Biochemist: The target is the DUF4224 domain-containing protein from Burkholderiales, numbered, like the antibody chains, sequentially along the sequence shown: MATSLTLSKEELRDLTGYEQPSKQLAELHRRGFHRAYIGRHGLVLERAHYEAVCQGATEKAKPKVRPIIRTPAHA
The starting antibody, heavy chain then light chain, is: VH: QVQLQETGGGLVQPGGSMKISCVTSGFTSDIDRMSWVRQSPGKGLEWVAEILGSKFGYTTYYAPSVKGRFTVSRDDSQNMVYLQMNNLRAEDTGIYYCAQPKNYGFIFDYWGQGTTVTVSS VL: DIVLTQTPLTLPVSPGQRATISCRASQSLSVIRLNFLNWYQQKPGQPPKLLVHAASNLQSGVPARFSGSGSGTDFTLTIHPVEPEDFATYYCQQGYRTPVTFGGGTKLEIK

Computed backbone of the complex, before any changes:
Amino acid sequence: MATSLTLSKEELRDLTGYEQPSKQLAELHRRGFHRAYIGRHGLVLERAHYEAVCQGATEKAKPKVRPIIRTPAHA
Amino acid sequence: QVQLQETGGGLVQPGGSMKISCVTSGFTSDIDRMSWVRQSPGKGLEWVAEILGSKFGYTTYYAPSVKGRFTVSRDDSQNMVYLQMNNLRAEDTGIYYCAQPKNYGFIFDYWGQGTTVTVSS
Amino acid sequence: DIVLTQTPLTLPVSPGQRATISCRASQSLSVIRLNFLNWYQQKPGQPPKLLVHAASNLQSGVPARFSGSGSGTDFTLTIHPVEPEDFATYYCQQGYRTPVTFGGGTKLEIK
């Protein structure tokens, strides 16, 4: 059993239905995964963020501050 | 205390046009998605369209059955979401709901009361 | 499009009994142990009301006699015990891929 800190390319394709990182990002943001971003090697979605958003479906999930190239969108 | 209320339904002839509206109130979240879902005896519940908020450039999405004929739009200053329906067909007859999906998916936890659109000769 | 097939179409039960409603999806709705399947109740003249999200998570304010289960392509809504106010039509709905789709409904009727 191997559990990475971020979703694999296959998991991202299965979740979003897209191969291209820009389309994946748009779909993930649409669905409330606000901490998703495009990194050096493609789209990044932390497994913990995925799980937290899915567990809090009845309440707004507040994005956590992360070191990224640009300021996160305020929710 | 979140409330959604649709207006503007009525009778229209095939090939005609109609615009329906959804007034929103009581939202404290910046979850910025709104969908239209319709219901008819023949097709049951059917997702129709979605519009995102200003953060997402007001991007729109459409079901294949209505793409090219329907346009969703919004006016945030009036808390309104609209559905412009053109080239209407009998199969577009139904009750039209606005519904808000939750954060990660299409979990519709808020629905309006619906407005009835009847497309008939 | 993902097709959801509900069975039965009509389910006669008496108050106090168990009702079991099935929803089968034309493809798996599971990603990373999350199931993108929701359940709604609808009474005449009202919009649908969300009961269960993600197959098994009960919406706040919904009585504990409602429960959802299943994964992949096979999902179940269970009501036990059935109360008089539960006679209504029940719909499953997938939120995995657009276009979002609903099941055809199961009418829970008094026996």
């Amino acid at each position: 059993m191997a559990t990475s800190l971020t979703l694999s390319k296959e998991e991202l394709r299965d979740l979003t239905g897209y191969e291209q990182p820009s389309k994946q990002l748009a779909e993930l943001h649409r669905r409330g995964f606000h901490r998703a971003y495009i990194g050096r090697h493609g789209l990044v979605l932390e497994r913990a963020h995925y799980e937290a958003v899915c567990q809090g479906a009845t309440e707004k999930a507040k994005p956590k501050v992360r070191p990224i190239i640009r300021t996160p969108a305020h929710a | 205390q979140v409330q959604l209320q649709e207006t503007g339904g009525g009778l229209v002839q095939p090939g005609g046009s109609m615009k329906i509206s959804c007034v929103t109130s009581g939202f404290t979240s910046d979850i910025d998605r709104m969908s239209w879902v319709r219901q008819s005896p023949g097709k049951g519940l059917e997702w129709v369209a979605e519009i995102l908020g200003s953060k997402f450039g007001y991007t729109t999405y459409y079901a294949p059955s209505v793409k090219g004929r329907f346009t969703v739009s919004r006016d945030d200053s009036q808390n309104m979401v609209y559905l412009q329906m053109n080239n209407l067909r009998a199969e577009d007859t139904g009750i039209y709901y606005c519904a808000q999906p939750k954060n990660y998916g299409f979990i519709f936890d808020y629905w309006g009361q619906g407005t009835t659109v009847t497309v008939s000769s | 499009d993902i097709v959801l097939t509900q069975t039965p179409l009509t389910l006669p039960v008496s108050p106090g009994q168990r009702a079991t409603i099935s929803c089968r999806a034309s493809q798996s709705l599971s990603v990373i142990r999350l199931n993108f399947l929701n359940w709604y109740q609808q009474k005449p003249g009202q919009p649908p009301k969300l009961l269960v999200h993600a197959a098994s998570n009960l919406q706040s304010g919904v009585p504990a006699r409602f429960s959802g289960s299943g994964s992949g392509t096979d999902f179940t809504l269970t009501i036990h015990p059935v109360e008089p106010e539960d006679f209504a039509t029940y719909y499953c709905q997938q939120g995995y891929r657009t276009p979002v789709t609903f099941g055809g409904g199961t009418k829970l009727e008094i026996k």
All the structures and outcomes we discuss are computed by a structure prediction model, and no experiment has tested them. The first mutant carries two changes, heavy R33E and heavy N103Q. In the starting design, which is our first reference, the R33 side chain hydrogen-bonds to the backbone of target R30, and the N103 side chain to the backbone of target E59. What happens?

Structural biologist: The modelled interaction gets much weaker. The model no longer places the antibody reliably, so there are no new contacts to interpret. R33E reverses a charge and N103Q lengthens a side chain, but nothing here separates their effects. The reference stays as it was.

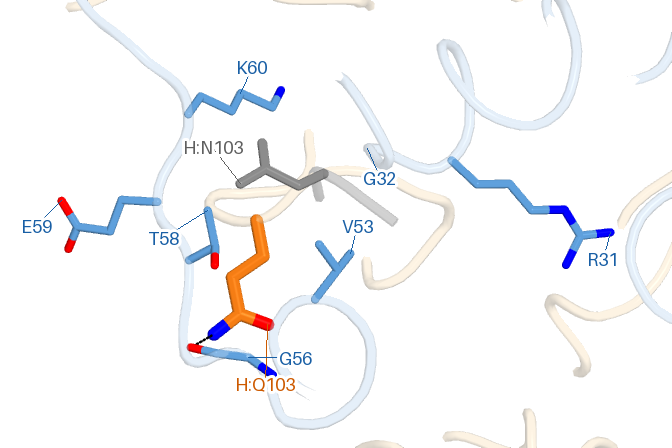
Close-up of heavy N103Q, old side chain gray, new one orange and target residues blue, including E59 and K60. The close-ups each come from a single predicted structure, whose polar contacts are dashed; the text goes by what most predictions agree on, which may be fewer bonds.

Biochemist: The same two positions again, now as heavy R33P and heavy N103D. The old contacts are those same hydrogen bonds to the backbones of target R30 and E59.

Structural biologist: This mutant is predicted to bind more weakly than the reference, which stands. P33 has no lasting contact with the target, while D103 forms a salt bridge with target K60. The pose also shifts: light H53 leaves target T58, and light G95 loses its backbone hydrogen bond to target R31. Perhaps the new charge pair doesn't make up for those losses, though the two changes can't be told apart.

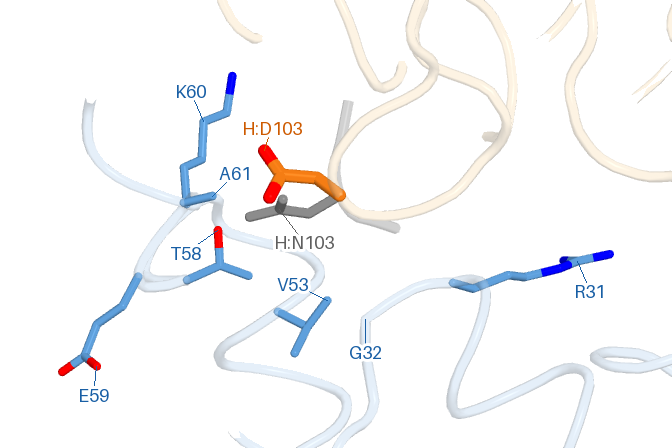
Close-up of heavy N103D with target residues including E59 and K60.

Biochemist: Next, heavy Y104D with light F36L. Heavy Y104 shares a backbone-to-backbone hydrogen bond with target R31, and its ring lies against target F33, V53, C54 and A57. Light F36 only grazes target L15 and R31.

Structural biologist: The modelled interaction becomes much weaker, again without a dependable placement, and the reference is kept. A likely reason is that aspartate, small and charged, is a poor substitute for an aromatic ring among mostly nonpolar target residues. Light F36L may contribute too.

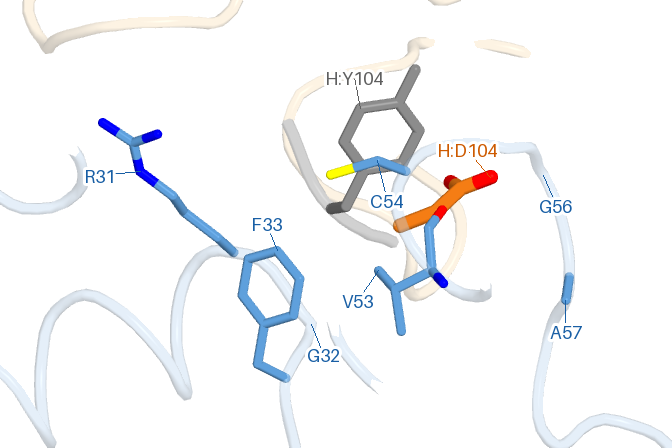
Close-up of heavy Y104D with target residues including R31, F33, V53 and C54.

Biochemist: Now heavy I31D and light T98D. Heavy I31 has no lasting contact with the target, and light T98 just reaches target R30.

Structural biologist: Here the modelled interaction gets stronger, so both changes carry forward into a new reference. Light D98 forms a salt bridge with target R30, a natural match of opposite charges and probably part of the gain. Heavy D31 still makes no steady contact. The pose moves as well, letting the light H53 side chain hydrogen-bond to the backbone of target A57 and light N57 settle against target T58.

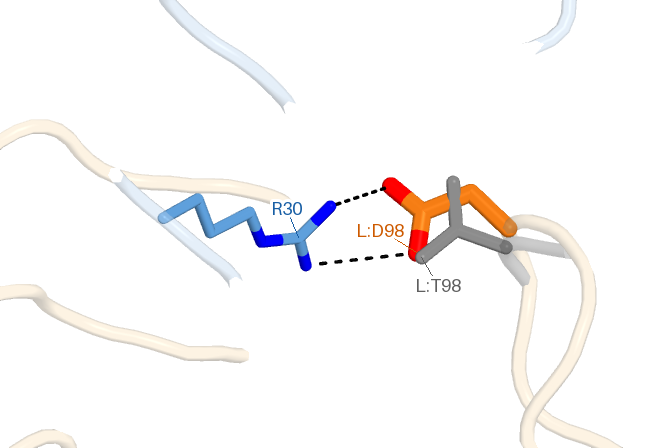
Close-up of light T98D near target R30, with the old binder laid onto the new pose.

Biochemist: On that reference, the next mutant has light I32A and light Y96L. I32 sits against target L7, E11 and Y50. Y96 hydrogen-bonds through its side chain to the backbone of target D14, and through its own backbone to target R31.

Structural biologist: The modelled strength is about the same, and the reference remains. A32 keeps only target Y50. L96 gives up the bond to D14 but keeps the backbone one to R31, and now rests on target L15, a pairing of nonpolar side chains that may offset the loss. In the shifted pose, light V31 reaches target E11, and heavy G105 takes over a backbone-to-backbone bond with target R31 as heavy Y104 loses its own backbone bonds there.

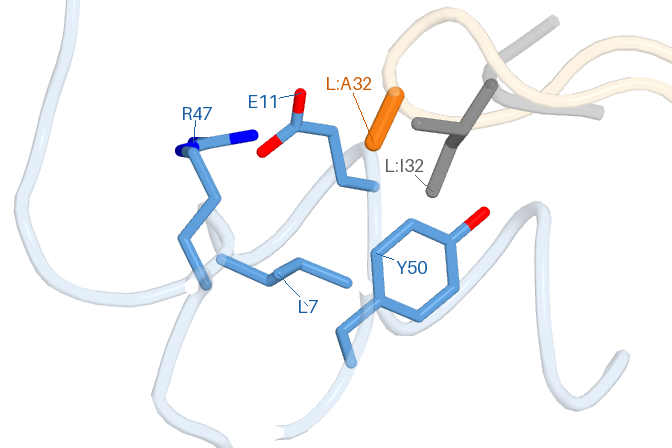
Close-up of light I32A with target residues L7, E11, R47 and Y50.

Biochemist: Light I32 again, this time as I32F, together with heavy T28A. I32 touches target L7, E11 and Y50, while heavy T28 merely brushes target V65.

Structural biologist: Much weaker, by the model's reckoning, so the reference holds. F32 turns toward target T3, R47, Y50 and E51, leaving L7 and E11, and A28 touches nothing steadily. Light G95 and heavy Y104 also lose their backbone bonds to target R31. The phenylalanine may simply be too bulky for the space isoleucine filled, although heavy T28A changed at the same time.

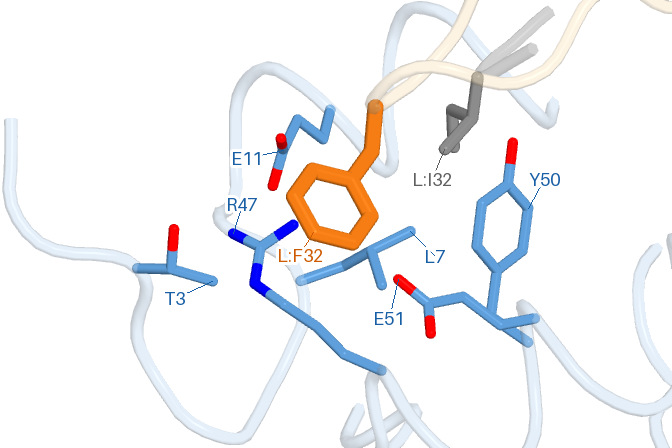
Close-up of light I32F with target residues including L7, E11, R47 and Y50.

Biochemist: Three changes now: heavy G26I, heavy Y104V and light H53Y. G26 has no steady contact. Y104 bonds to target R31 through its backbone and covers target F33, C54 and A57. Light H53 bonds to the backbone of target A57 and lies along A57 and T58.

Structural biologist: The modelled interaction weakens, and the reference is unchanged. V104 reaches only target V53 and A57, I26 just meets target K64, and light Y53 stays on A57 and T58, with its side-chain bond now to the backbone of T58. Valine is smaller than tyrosine and covers less of the target, which may explain part of the drop.

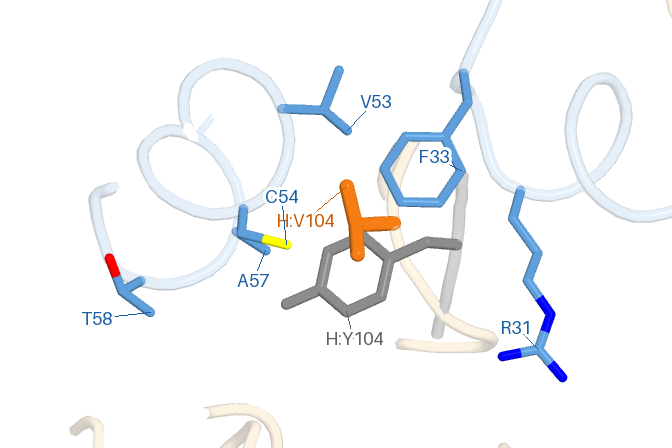
Close-up of heavy Y104V with target residues including R31, F33, V53 and A57.

Biochemist: Then heavy S29G, heavy F106L and light S60A. Heavy S29 has no steady contact, heavy F106 lies over target R30 and R31, and light S60 grazes target K60.

Structural biologist: Weaker again in the model, and the reference stays. L106 holds on to target R30 but not R31, while G29 and light A60 touch nothing lasting. Elsewhere, heavy L52 comes away from target R30 and heavy F56 from target H34. Leucine lacks the flat aromatic face that can cover arginine side chains well, a plausible contributor among three changes.

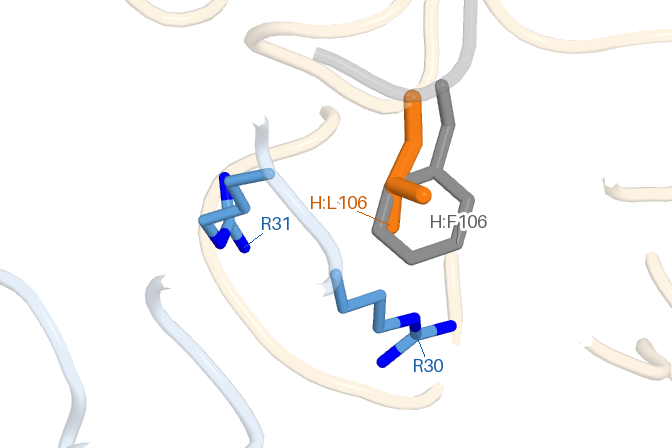
Close-up of heavy F106L with target residues R30 and R31.

Biochemist: Heavy F27I and heavy S29V come next. F27 only skims target P63, and S29 has no steady contact.

Structural biologist: The modelled interaction is essentially unchanged, so the reference is retained. Neither I27 nor V29 finds a steady partner. The pose shifts, bringing a salt bridge between heavy D32 and target K60, but light H53 loses its bond to the backbone of target A57. Gains and losses may roughly cancel.

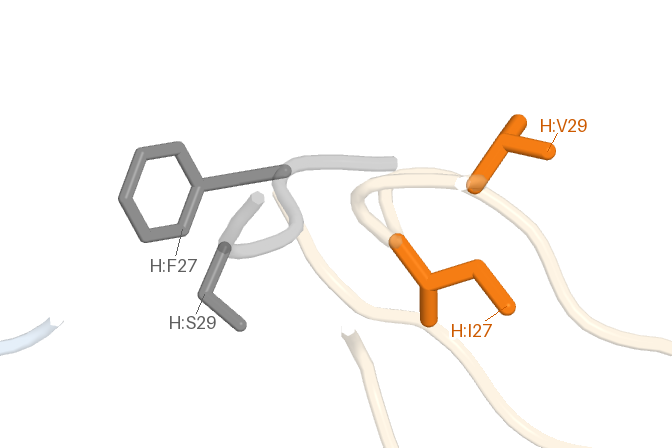
Close-up of heavy F27I and heavy S29V, with the old binder laid onto the new pose and no target residue close enough to be drawn.

Biochemist: What about heavy Y104L, light I32N and light R97D together? Y104 has its backbone bonds to target R31 and its packing on F33, C54 and A57. I32 has target L7, E11 and Y50. The R97 side chain hydrogen-bonds to the backbones of target D14 and L15.

Structural biologist: This mutant is predicted to be much weaker, with no trustworthy placement to read contacts from. The reference stands. D97 would bring a negative charge close to target D14, which could repel it, but the three changes can't be separated.

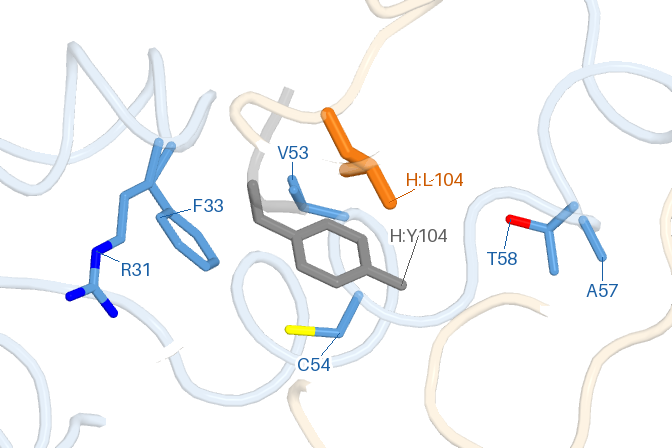
Close-up of heavy Y104L with target residues including R31, F33, V53 and C54.

Biochemist: Now heavy I107W and light G95R. Heavy I107 barely meets target A57, and light G95 makes a backbone hydrogen bond to target R31.

Structural biologist: The modelled interaction gets weaker, leaving the reference in place. R95 ends up near target R30, so two positive charges probably repel each other. W107 has no steady contact. In the shifted pose, heavy Y104 trades its backbone bonds to target R31 and its contact with F33 for contacts with G32 and H34.

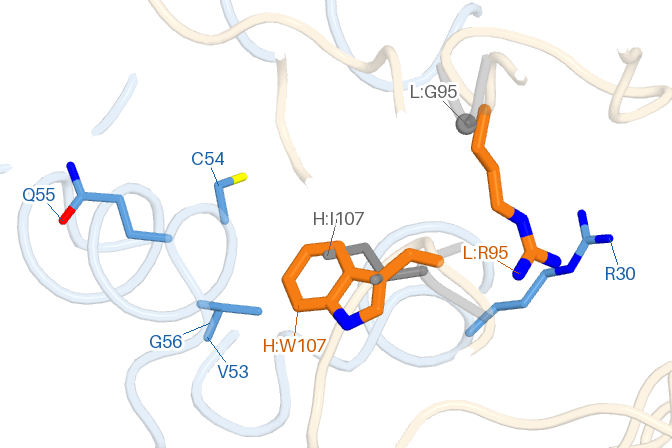
Close-up of light G95R and heavy I107W with target residues including R30, V53 and C54, the old binder laid onto the new pose.

Biochemist: Next are heavy N103K, light I32A and light G95S. In the current reference, N103 only skirts target R31, I32 covers target L7, E11 and Y50, and G95 bonds through its backbone to target R31.

Structural biologist: The modelled interaction strengthens, and all three changes join the reference. K103 forms a salt bridge with target E59, a favorable pairing of charges that may help, and lies along target V53, G56 and A57. A32 keeps E11 and Y50, while S95 just touches R31. Heavy Y104 swaps its backbone bonds to target R31 for a side-chain bond and packing there, and heavy D31 now meets target H34.

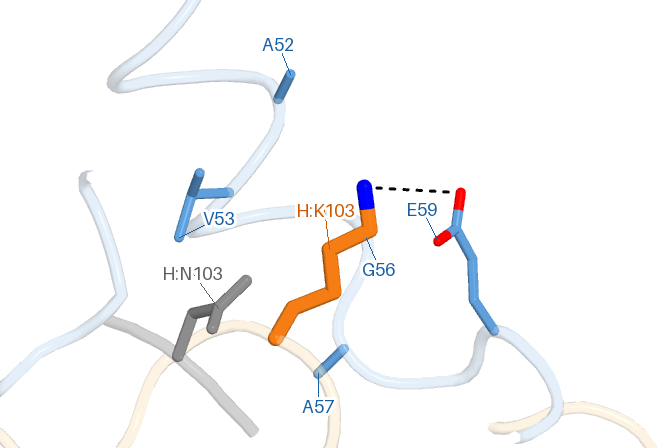
Close-up of heavy N103K with target residues including V53, G56, A57 and E59, the old binder laid onto the new pose.

Biochemist: From that reference, heavy K102N and light Y96L. K102 rests on target T58. Y96 still has its side-chain bond to the backbone of target D14 and its backbone bond to target R31.

Structural biologist: Stronger again in the model, and both changes are carried forward. The N102 side chain hydrogen-bonds to the backbones of target A57 and E59, which suits a small polar group and may account for some of the gain. L96 sits against target L15 and keeps the backbone bond to R31. Light A32 also regains target L7.

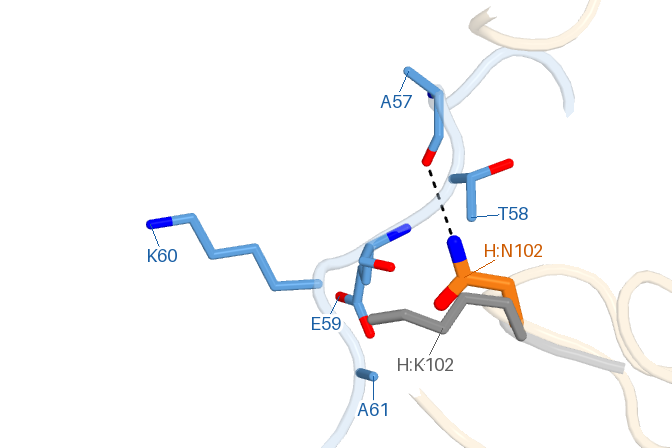
Close-up of heavy K102N with target residues including A57, T58 and E59.

Biochemist: Heavy N102A, heavy Y104L and light A32V follow. N102 has those two backbone partners. Y104 bonds to target R31 through its side chain and covers R31, F33, V53 and C54. A32 touches target L7, E11 and Y50.

Structural biologist: The modelled interaction weakens, and the reference is kept. A102 rests on target T58, but alanine's side chain can't hydrogen-bond, a likely cost. L104 still covers F33, V53 and C54 yet loses target R31. V32 keeps all its neighbors and adds a backbone bond to Y50, while light L34 lets go of target Y50, E51 and Q55.

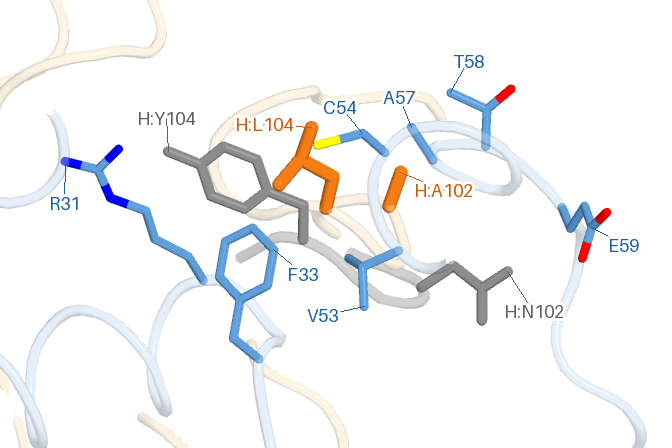
Close-up of heavy Y104L and heavy N102A with target residues including R31, F33, A57 and E59.

Biochemist: And heavy G26D, heavy D31T and heavy R33G? G26 has no steady contact, and D31 lies against target H34. The R33 side chain hydrogen-bonds to target H34 and to the backbones of H29 and R30.

Structural biologist: The modelled strength hardly moves, and the reference stays. G33 loses every contact R33 had, T31 keeps target H34, and D26 only approaches target K64. The contacts alone don't explain why losing R33's bonds costs so little.

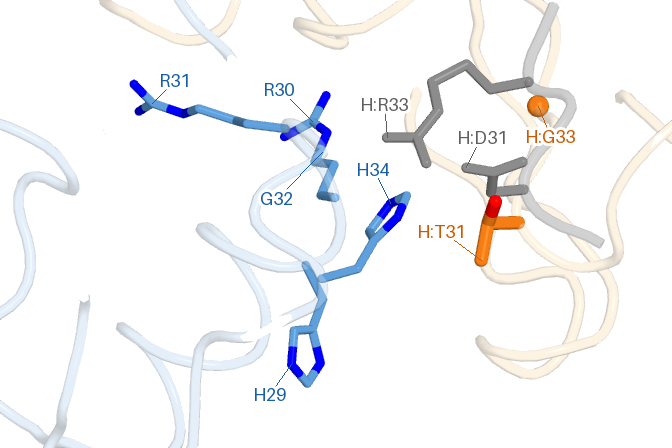
Close-up of heavy R33G and heavy D31T with target residues including H29, R30 and H34.

Biochemist: So which design is the overall best?

Structural biologist: The reference that gained heavy K102N and light Y96L. It also carries heavy I31D and N103K, and light I32A, G95S and T98D. Its modelled interaction is far stronger than the starting design's. Its sequences, heavy then light, are: VH: QVQLQETGGGLVQPGGSMKISCVTSGFTSDDDRMSWVRQSPGKGLEWVAEILGSKFGYTTYYAPSVKGRFTVSRDDSQNMVYLQMNNLRAEDTGIYYCAQPNKYGFIFDYWGQGTTVTVSS VL: DIVLTQTPLTLPVSPGQRATISCRASQSLSVARLNFLNWYQQKPGQPPKLLVHAASNLQSGVPARFSGSGSGTDFTLTIHPVEPEDFATYYCQQSLRDPVTFGGGTKLEIK

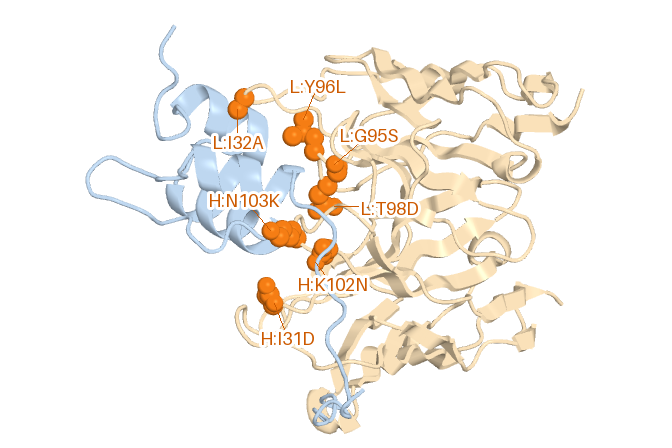
The whole final complex, target pale blue and binder pale orange, with the side chains that differ from the start as orange spheres.

Biochemist: What does this target want from a binder?

Structural biologist: The predictions favor negative and aromatic side chains around target R30 and R31. Heavy E50 and light D98 form salt bridges with R30, and heavy F106 covers both arginines. An added arginine at light 95 is best avoided, while serine is accepted there.

Heavy 104 appears to need tyrosine, whose ring covers target F33, V53 and C54 and whose side chain can bond R31. Aspartate, valine and leucine all came out weaker there, though always alongside other changes.

Near target A57 and E59, the model favors a small hydrogen-bonding side chain at heavy 102, such as asparagine, and a positive one at heavy 103, such as lysine.

On the light chain, positions 32, 34 and 96 want nonpolar side chains facing target L7, L15, Y50 and C54. At 32, small alanine does well; phenylalanine and asparagine belong to much weaker mutants. Leucine suits 96. Arginine at light 97 looks worth keeping for its bonds to the backbones of target D14 and L15, and aspartate there is a risk.

Heavy 33 is less clear: glycine is tolerated, while glutamate and proline appear only in weaker mutants. Heavy 27 and 29 seem to matter little.